# An antibody Fv against the charged surface of KhpA

The site on the RNA-binding protein KhpA posed a problem of mixed chemistry. Arginines and aspartates lay beside hydrophobic side chains and exposed backbone, so a binder had to cover nonpolar surface without stranding charges.

Target sequence: MLEEALEHLVKGIVDNPDDVQVASRNLRRGRVLEVRVHPDDLGKVIGRNGRTARALRTVVGAIGGRGVRVDLVDVDHVR

Starting Fv: VH: QVQLQESGPGLVKPSETLSLTCAVSGHSIGSISILGWIRQPPGRGLEWIGSILNNGDTWTNPSLKSRATISVDTSKNQFSLKLNSVTAADTAVYYCARRYSLQSGFEYWGQGTLVTVSS VL: DIQLTQSPSFLSASVGDRVTIICRASQGVDSDLAWYQQKPGKAPKLLIYAADELESGVPSRFSGSGSGTEFTLTISSLQPEDFATYYCQQSNYLTITFGQGTKVEIK

Co-folded model of the target and the binder:
Amino acid sequence: MLEEALEHLVKGIVDNPDDVQVASRNLRRGRVLEVRVHPDDLGKVIGRNGRTARALRTVVGAIGGRGVRVDLVDVDHVR
Amino acid sequence: QVQLQESGPGLVKPSETLSLTCAVSGHSIGSISILGWIRQPPGRGLEWIGSILNNGDTWTNPSLKSRATISVDTSKNQFSLKLNSVTAADTAVYYCARRYSLQSGFEYWGQGTLVTVSS
Amino acid sequence: DIQLTQSPSFLSASVGDRVTIICRASQGVDSDLAWYQQKPGKAPKLLIYAADELESGVPSRFSGSGSGTEFTLTISSLQPEDFATYYCQQSNYLTITFGQGTKVEIK
Repeated sequence: MLEEALEHLVKGIVDNPDDVQVASRNLRRGRVLEVRVHPDDLGKVIGRNGRTARALRTVVGAIGGRGVRVDLVDVDHVR
Repeated sequence: QVQLQESGPGLVKPSETLSLTCAVSGHSIGSISILGWIRQPPGRGLEWIGSILNNGDTWTNPSLKSRATISVDTSKNQFSLKLNSVTAADTAVYYCARRYSLQSGFEYWGQGTLVTVSS
Repeated sequence: DIQLTQSPSFLSASVGDRVTIICRASQGVDSDLAWYQQKPGKAPKLLIYAADELESGVPSRFSGSGSGTEFTLTISSLQPEDFATYYCQQSNYLTITFGQGTKVEIK
């Protein structure tokens, strides 16, 4: 599953892997994988100049095809 | 609900430092992902000044990078802007704002505060 | 840095008209584009995020489209309360740019 793969990757990046959550949501243009991490880890997942976040989007796009996106979401934001 | 409120002097003399504070209520800054400062000169468009994460990491508009400092004080639930060496061109309404994700826009804005730079 | 250019800068239209505003980016921003409405004396209000996602509470006559470098905001049937200035905004990662704005006046 893409969610599980992304979760695995993010857990390898952060200092608080037990706080990592990945959920998928269907939007008008396709599926979005919403990543939530400990607030202290958000900067690590974004990375310098956004490089880490871009790499995650690239890997997910390569596996899941175009139309699958990645978003980093505040842990307290609920749909 | 999250509310943001700008505060600071409405009048600043040329060459001095503009200093503003944004008070965040209804939510802890320790949980807020991305906070930003945006300004708008009278009758003009929006200009992003910079953003800050709860861990203190900042990103600033390259045109303002030499003069602008953004900081956060999580214990006071506030974040701040300092803009050095102001001129009349820095006269604007200053907004603080919040995003909840990288793909969101700014969902929450303060009401804005006018800062006039005048001798 | 990514520049956003809106067309037109000024638009006059009648109630009921279909209004289209274009935002062009100097380089690709994927889907990281938002649209705002601003009325005089008020803070901007978010309408559209992620290029085409309608923010909660925004009327369905507003819609967004596009990806990469060209994006469109459409108002399917202009209402009197839509008299405002509209801004696009890119947020590819943490660096933010706004378009110069499009003022919509109702004839």

Structures and effects alike were computed rather than measured, each effect by comparing predicted interfaces. Each candidate was made from the baseline, the best design so far. Numbering was sequential along each chain, and binder residues are marked VH or VL.

## VH glutamine 103 to tyrosine; VL leucine 94 to phenylalanine

If tested, this candidate should come out far ahead of the baseline. VH Tyr103 kept glutamine's contacts with target Asp71 and added packing against Arg57, whose flat cationic group suits an aromatic ring. VL Phe94 extended leucine's contact with target Ile46 to Asn49 and Gly50. Either edit could have contributed, and both were carried forward.

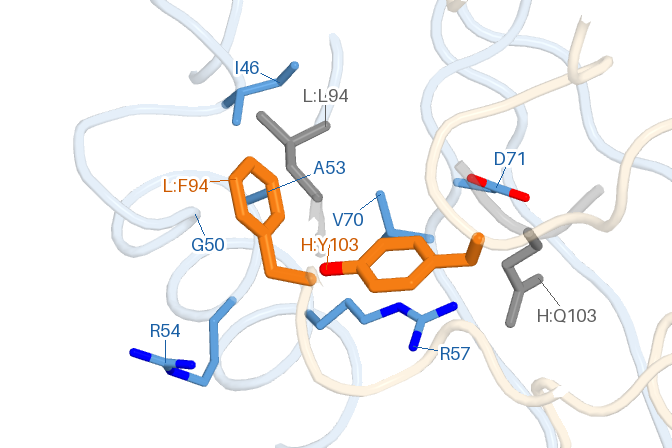
VH glutamine 103 to tyrosine and VL leucine 94 to phenylalanine (old gray, new orange), with target Ile46, Arg57 and Asp71 (blue). These views use one predicted model apiece and draw its polar contacts as dashes; some don't hold up in repeat predictions, and the text doesn't count them.

## VH aspartate 57 to arginine and tyrosine 103 to glutamine; VL phenylalanine 94 to leucine

Here the takeaway was that predicted binding deteriorated sharply. VH Arg57 gained hydrogen bonds to the target backbone at Gly43 and Gly47, and VL Leu94 retained phenylalanine's partners. VH Gln103, however, lost the packing on target Arg57, a plausible cause.

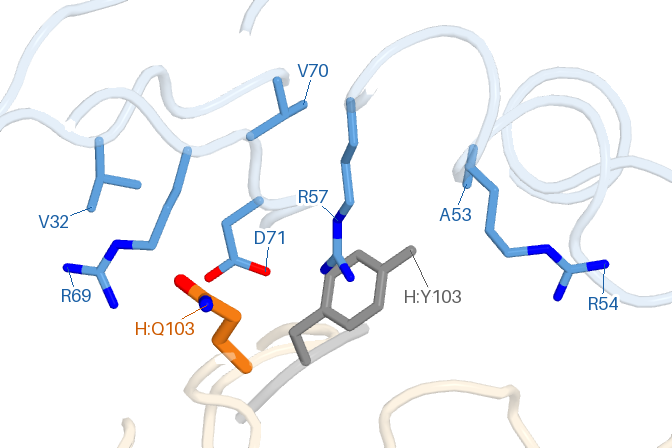
VH tyrosine 103 to glutamine, with target Arg57 and Asp71.

## VH arginine 98 to asparagine and serine 101 to threonine; VL serine 31 to lysine

With these edits present, the predicted hold loosened greatly. No reliable pose emerged, leaving the cause uncertain. In the baseline, VH Arg98 paired with target Asp74, which neutral asparagine could not match, and VH Ser101 hydrogen-bonded to Asp71. VL position 31 lay near target arginines, unpromising company for lysine.

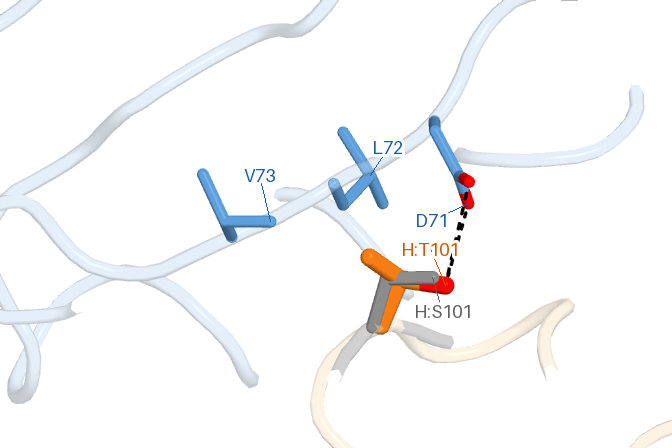
VH serine 101 to threonine, with target Asp71 and Val73.

## VH leucine 53 to tyrosine and serine 101 to glutamate

The computed effect was strongly unfavorable for binding. The complex could not be modelled confidently. Glutamate may have repelled target Asp71, formerly serine's partner, while tyrosine may have been too bulky where VH Leu53 had touched target Ile46.

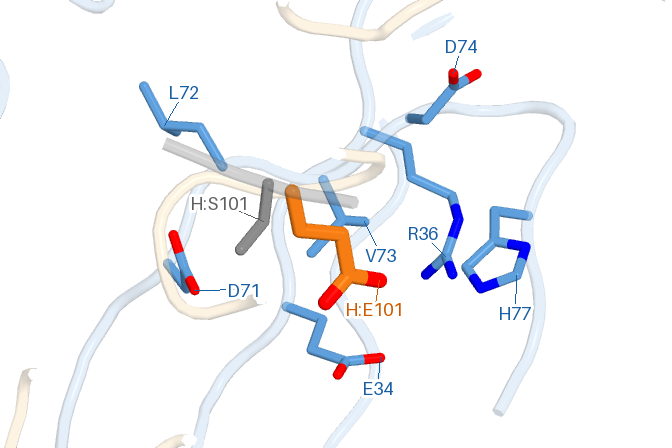
VH serine 101 to glutamate, laid onto the baseline pose, with target Asp71 and Val73.

## VL aspartate 32 to glutamine, glutamate 53 to asparagine and asparagine 92 to histidine

In the prediction, this variant seemed to bind far less strongly than the baseline. Its placement was uncertain. VL Asp32 had formed a salt bridge with target Arg57, which VL Asn92 only grazed, and VL Glu53 had hydrogen-bonded to the target's Arg28 backbone. Removing two acids from this basic region was a possible cause.

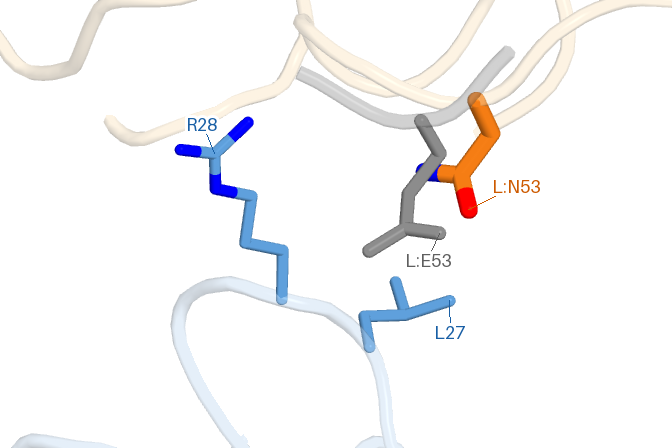
VL glutamate 53 to asparagine, with target Leu27 and Arg28.

## VH glycine 30 to lysine and serine 31 to asparagine

If tested, this pair should come out level with the baseline. VH Lys30, like glycine, only brushed target Pro39. VH Asn31 gained a hydrogen bond to target Asp76, but VH Ser33 lost one to Asp74, perhaps an even exchange. Neither edit was kept.

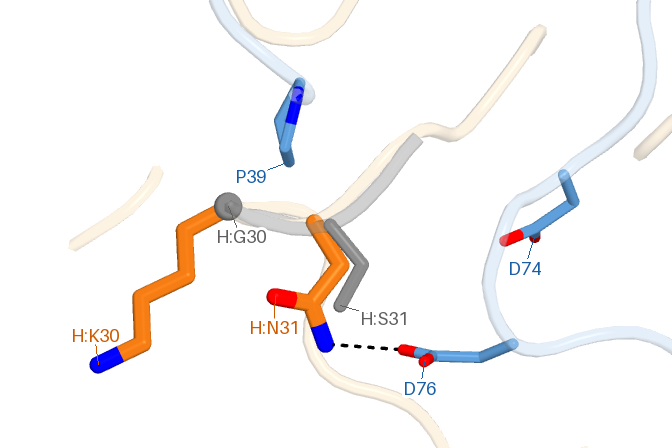
VH glycine 30 to lysine and serine 31 to asparagine, with target Pro39 and Asp76.

## VL alanine 50 to glycine and phenylalanine 94 to tryptophan

The takeaway was a decline in predicted binding. VL Trp94 reached the same target residues as phenylalanine, so its larger ring recruited no new partner. VL Gly50 gave up a faint contact with target Leu27, and hydrogen bonds to target Arg28 and Asp74 disappeared elsewhere.

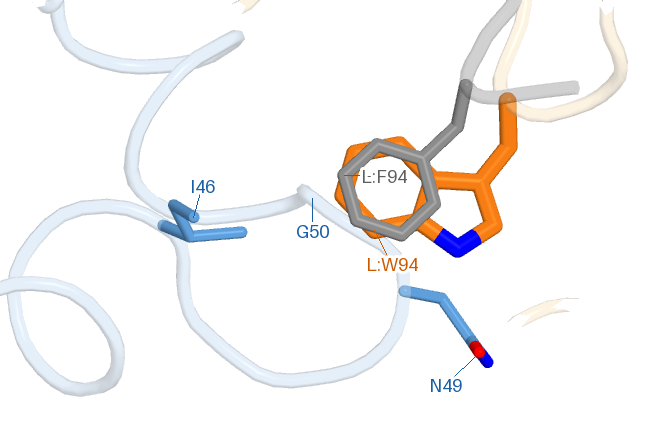
VL phenylalanine 94 to tryptophan, with target Ile46, Asn49 and Gly50.

## VL aspartate 32 to valine and phenylalanine 94 to tryptophan

Given these edits, the modelled grip loosened considerably. VL Val32 abandoned the salt bridge to target Arg57, although VL Asp30 picked one up, and VL Trp94 now packed only on target Asn49. The steeper decline than in the previous tryptophan candidate suggested that VL Asp32 mattered.

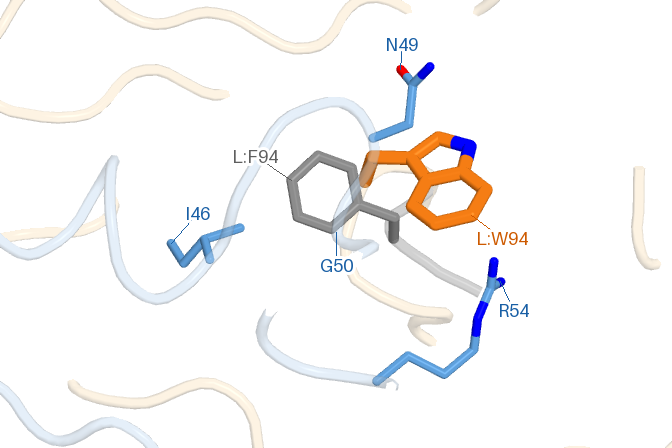
VL phenylalanine 94 to tryptophan, with target Ile46, Asn49 and Arg54.

## VH tyrosine 108 to tryptophan; VL aspartate 32 to alanine and phenylalanine 94 to tyrosine

The predicted effect on binding was very unfavorable. Neither residue at VH position 108 engaged the target steadily. VL Ala32 forfeited the bridge to target Arg57, while VL Tyr94 hydrogen-bonded to Asn49 but left Ile46 and Gly50. One polar contact apparently could not replace the lost charge pairing and packing.

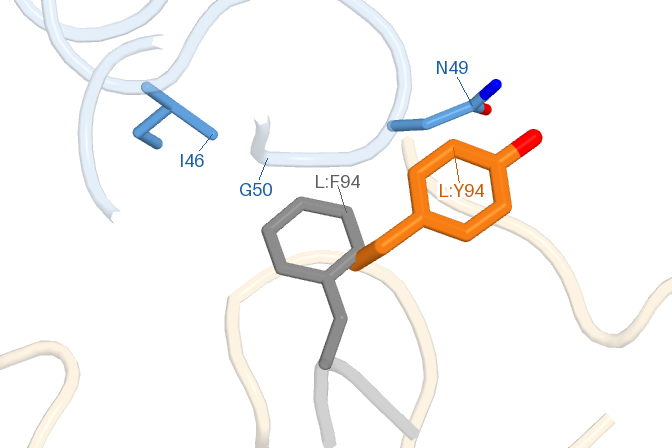
VL phenylalanine 94 to tyrosine, with target Ile46 and Asn49.

## VL aspartate 32 to glutamate and aspartate 52 to glutamate

As modelled, this variant appeared to bind less strongly than the baseline. Both acids kept their salt bridges, to target Arg57 and Arg29 respectively. However, VL position 52 lost its backbone hydrogen bond to target Arg28, and VL Glu55 its bridge to Arg79. Side-chain length may therefore have mattered alongside charge.

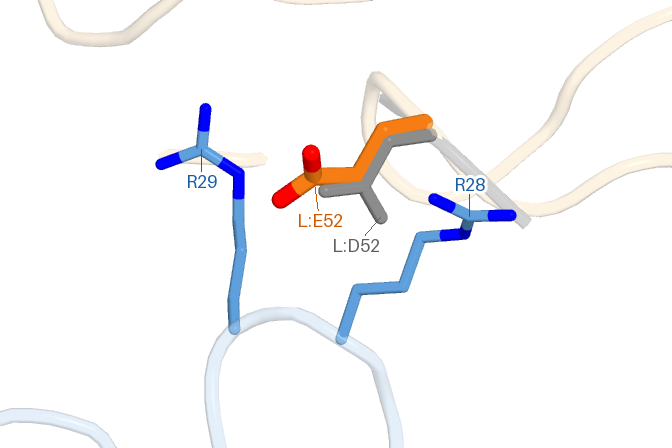
VL aspartate 52 to glutamate, with target Arg28 and Arg29.

## VH glutamate 107 to glutamine; VL glutamate 53 to methionine

If tested, this candidate should fall behind the baseline. VH Gln107 lost glutamate's hydrogen bond to target His77. VL Met53 still packed on target Leu27 but, lacking a carboxylate, no longer bonded to the Arg28 backbone. Either loss could have been responsible.

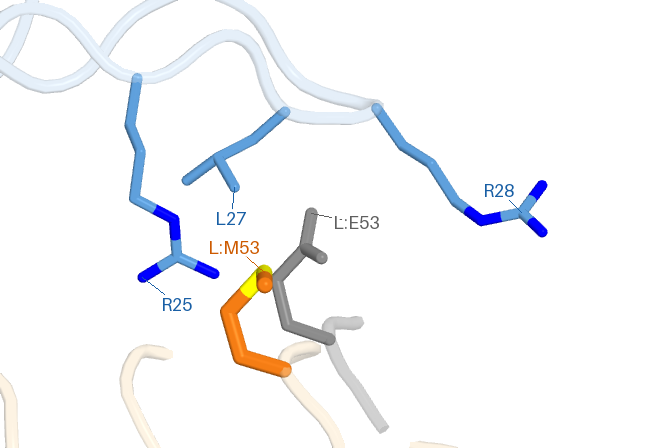
VL glutamate 53 to methionine, with target Leu27 and Arg28.

## VH leucine 102 to histidine; VL aspartate 52 to tyrosine

The takeaway was a large deterioration in computed binding. VH Leu102 had packed on target Ile46 and Leu72 and paired backbones with Leu72. The more polar histidine lost all of this. VL Tyr52 packed on target Arg28 and Arg29 but lacked aspartate's salt bridge and backbone hydrogen bond.

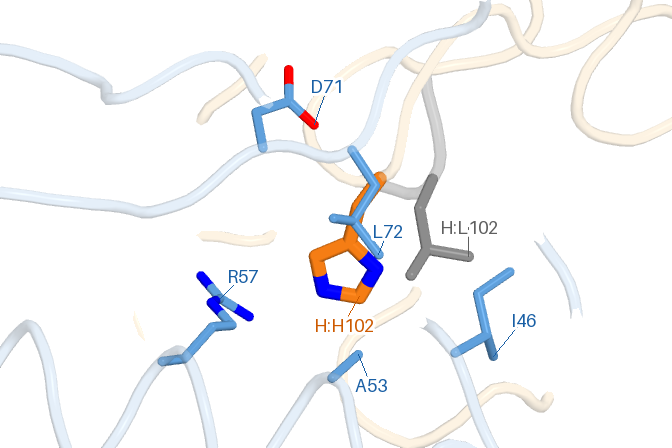
VH leucine 102 to histidine, with target Ile46 and Leu72.

## VH isoleucine 32 to glycine; VL threonine 95 to proline

With this pair present, the predicted hold tightened. VH Gly32 surrendered isoleucine's packing on target Val37, Pro39, Leu42 and Asp74, but VH Ile34 and Leu53 now reached Leu42, perhaps because removing bulk let the loops settle. VL position 95 made no steady contact before or after, though proline may have stiffened its loop. Both edits joined the baseline.

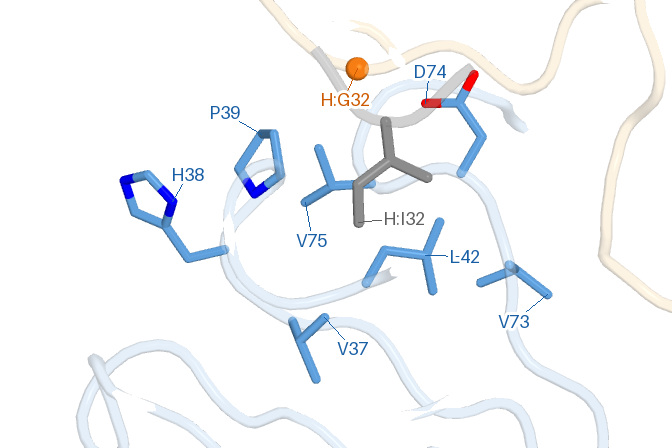
VH isoleucine 32 to glycine, with target Pro39, Leu42 and Asp74.

## VH asparagine 55 to serine; VL aspartate 52 to tyrosine and tyrosine 93 to valine

The computed effect was favorable for binding. VH Ser55 lost a hydrogen bond to the target's Asp40 backbone, and VL Val93 lost packing on Arg54. VL Tyr52 replaced aspartate's salt bridge, this time hydrogen-bonding to target Arg28 and Arg29 while packing on both. VL Asp30 also bridged to target Arg57. All three edits were retained, suggesting that VH His102 had been the main liability in the earlier VL Tyr52 candidate.

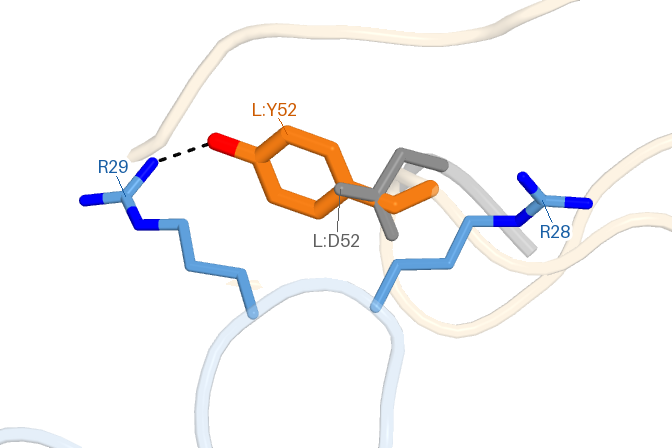
VL aspartate 52 to tyrosine, with target Arg28 and Arg29.

## VH tryptophan 59 to tyrosine; VL aspartate 30 to glutamate

In the prediction, this variant seemed to bind about as strongly as the baseline. VL Glu30 preserved the bridge to target Arg57. VH Tyr59 still packed on target Ile46 but lost tryptophan's contacts with Gly43 and Gly47, which were apparently dispensable. The baseline stood.

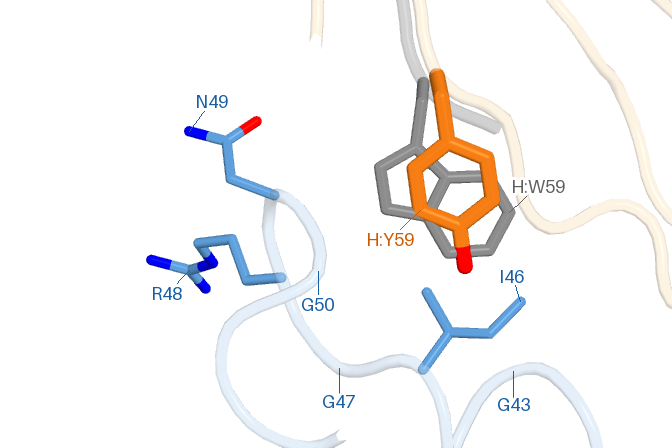
VH tryptophan 59 to tyrosine, with target Gly43, Ile46 and Gly47.

## VH asparagine 54 to aspartate, leucine 102 to isoleucine and tyrosine 103 to lysine

If tested, this candidate should come out far behind the baseline. VH position 54 remained marginal, and VH Ile102 preserved leucine's contacts. VH Lys103 replaced aromatic packing with a positive charge beside target Arg57, which also lost its bridge to VL Asp30. Repulsion was the likeliest explanation.

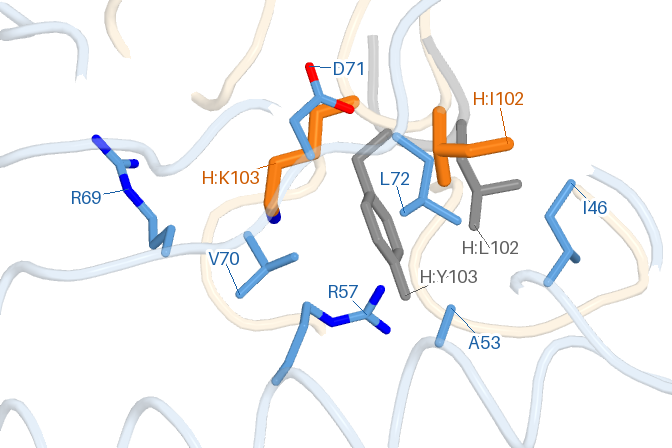
VH tyrosine 103 to lysine and leucine 102 to isoleucine, with target Ile46, Arg57 and Leu72.

## What the predictions favored

The best design combined VH Gly32, Ser55 and Tyr103 with VL Tyr52, Val93, Phe94 and Pro95. Its interface was confidently modelled, and its predicted binding far surpassed that of the starting Fv.

Final Fv: VH: QVQLQESGPGLVKPSETLSLTCAVSGHSIGSGSILGWIRQPPGRGLEWIGSILNSGDTWTNPSLKSRATISVDTSKNQFSLKLNSVTAADTAVYYCARRYSLYSGFEYWGQGTLVTVSS VL: DIQLTQSPSFLSASVGDRVTIICRASQGVDSDLAWYQQKPGKAPKLLIYAAYELESGVPSRFSGSGSGTEFTLTISSLQPEDFATYYCQQSNVFPITFGQGTKVEIK

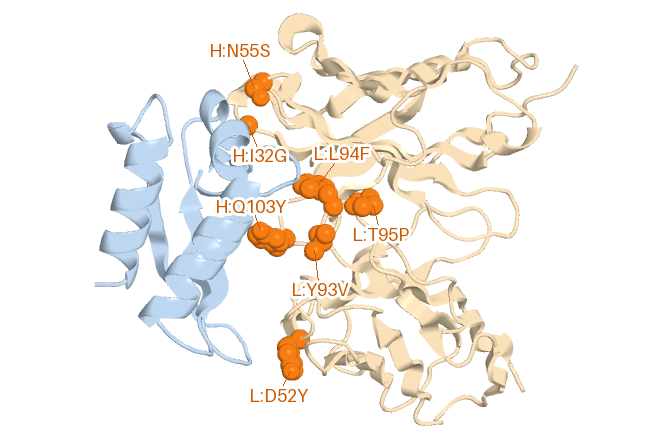
The final complex, with target pale blue, binder pale orange and changed side chains as orange spheres.

Although grouped edits left individual contributions uncertain, the predictions favored a heavy-chain loop paired with the target backbone at residues 71 to 74. Its preferred side chains were arginine at VH 98 for target Asp74, serine at VH 101 for Asp71, leucine at VH 102 for Ile46 and Leu72, and tyrosine at VH 103 for Arg57. Glycine at VH 32 accompanied packing by its neighbors on target Leu42.

In VL, the predictions favored acids at 30 and 32 for target Arg57, tyrosine at 52 and glutamate at 53 for the Leu27 to Arg29 loop, and phenylalanine at 94 for Asn49 and Gly50. They argued against like charges beside target Arg57 or Asp71, a polar residue at VH 102, a larger ring at VL 94, and removal of VL Asp32.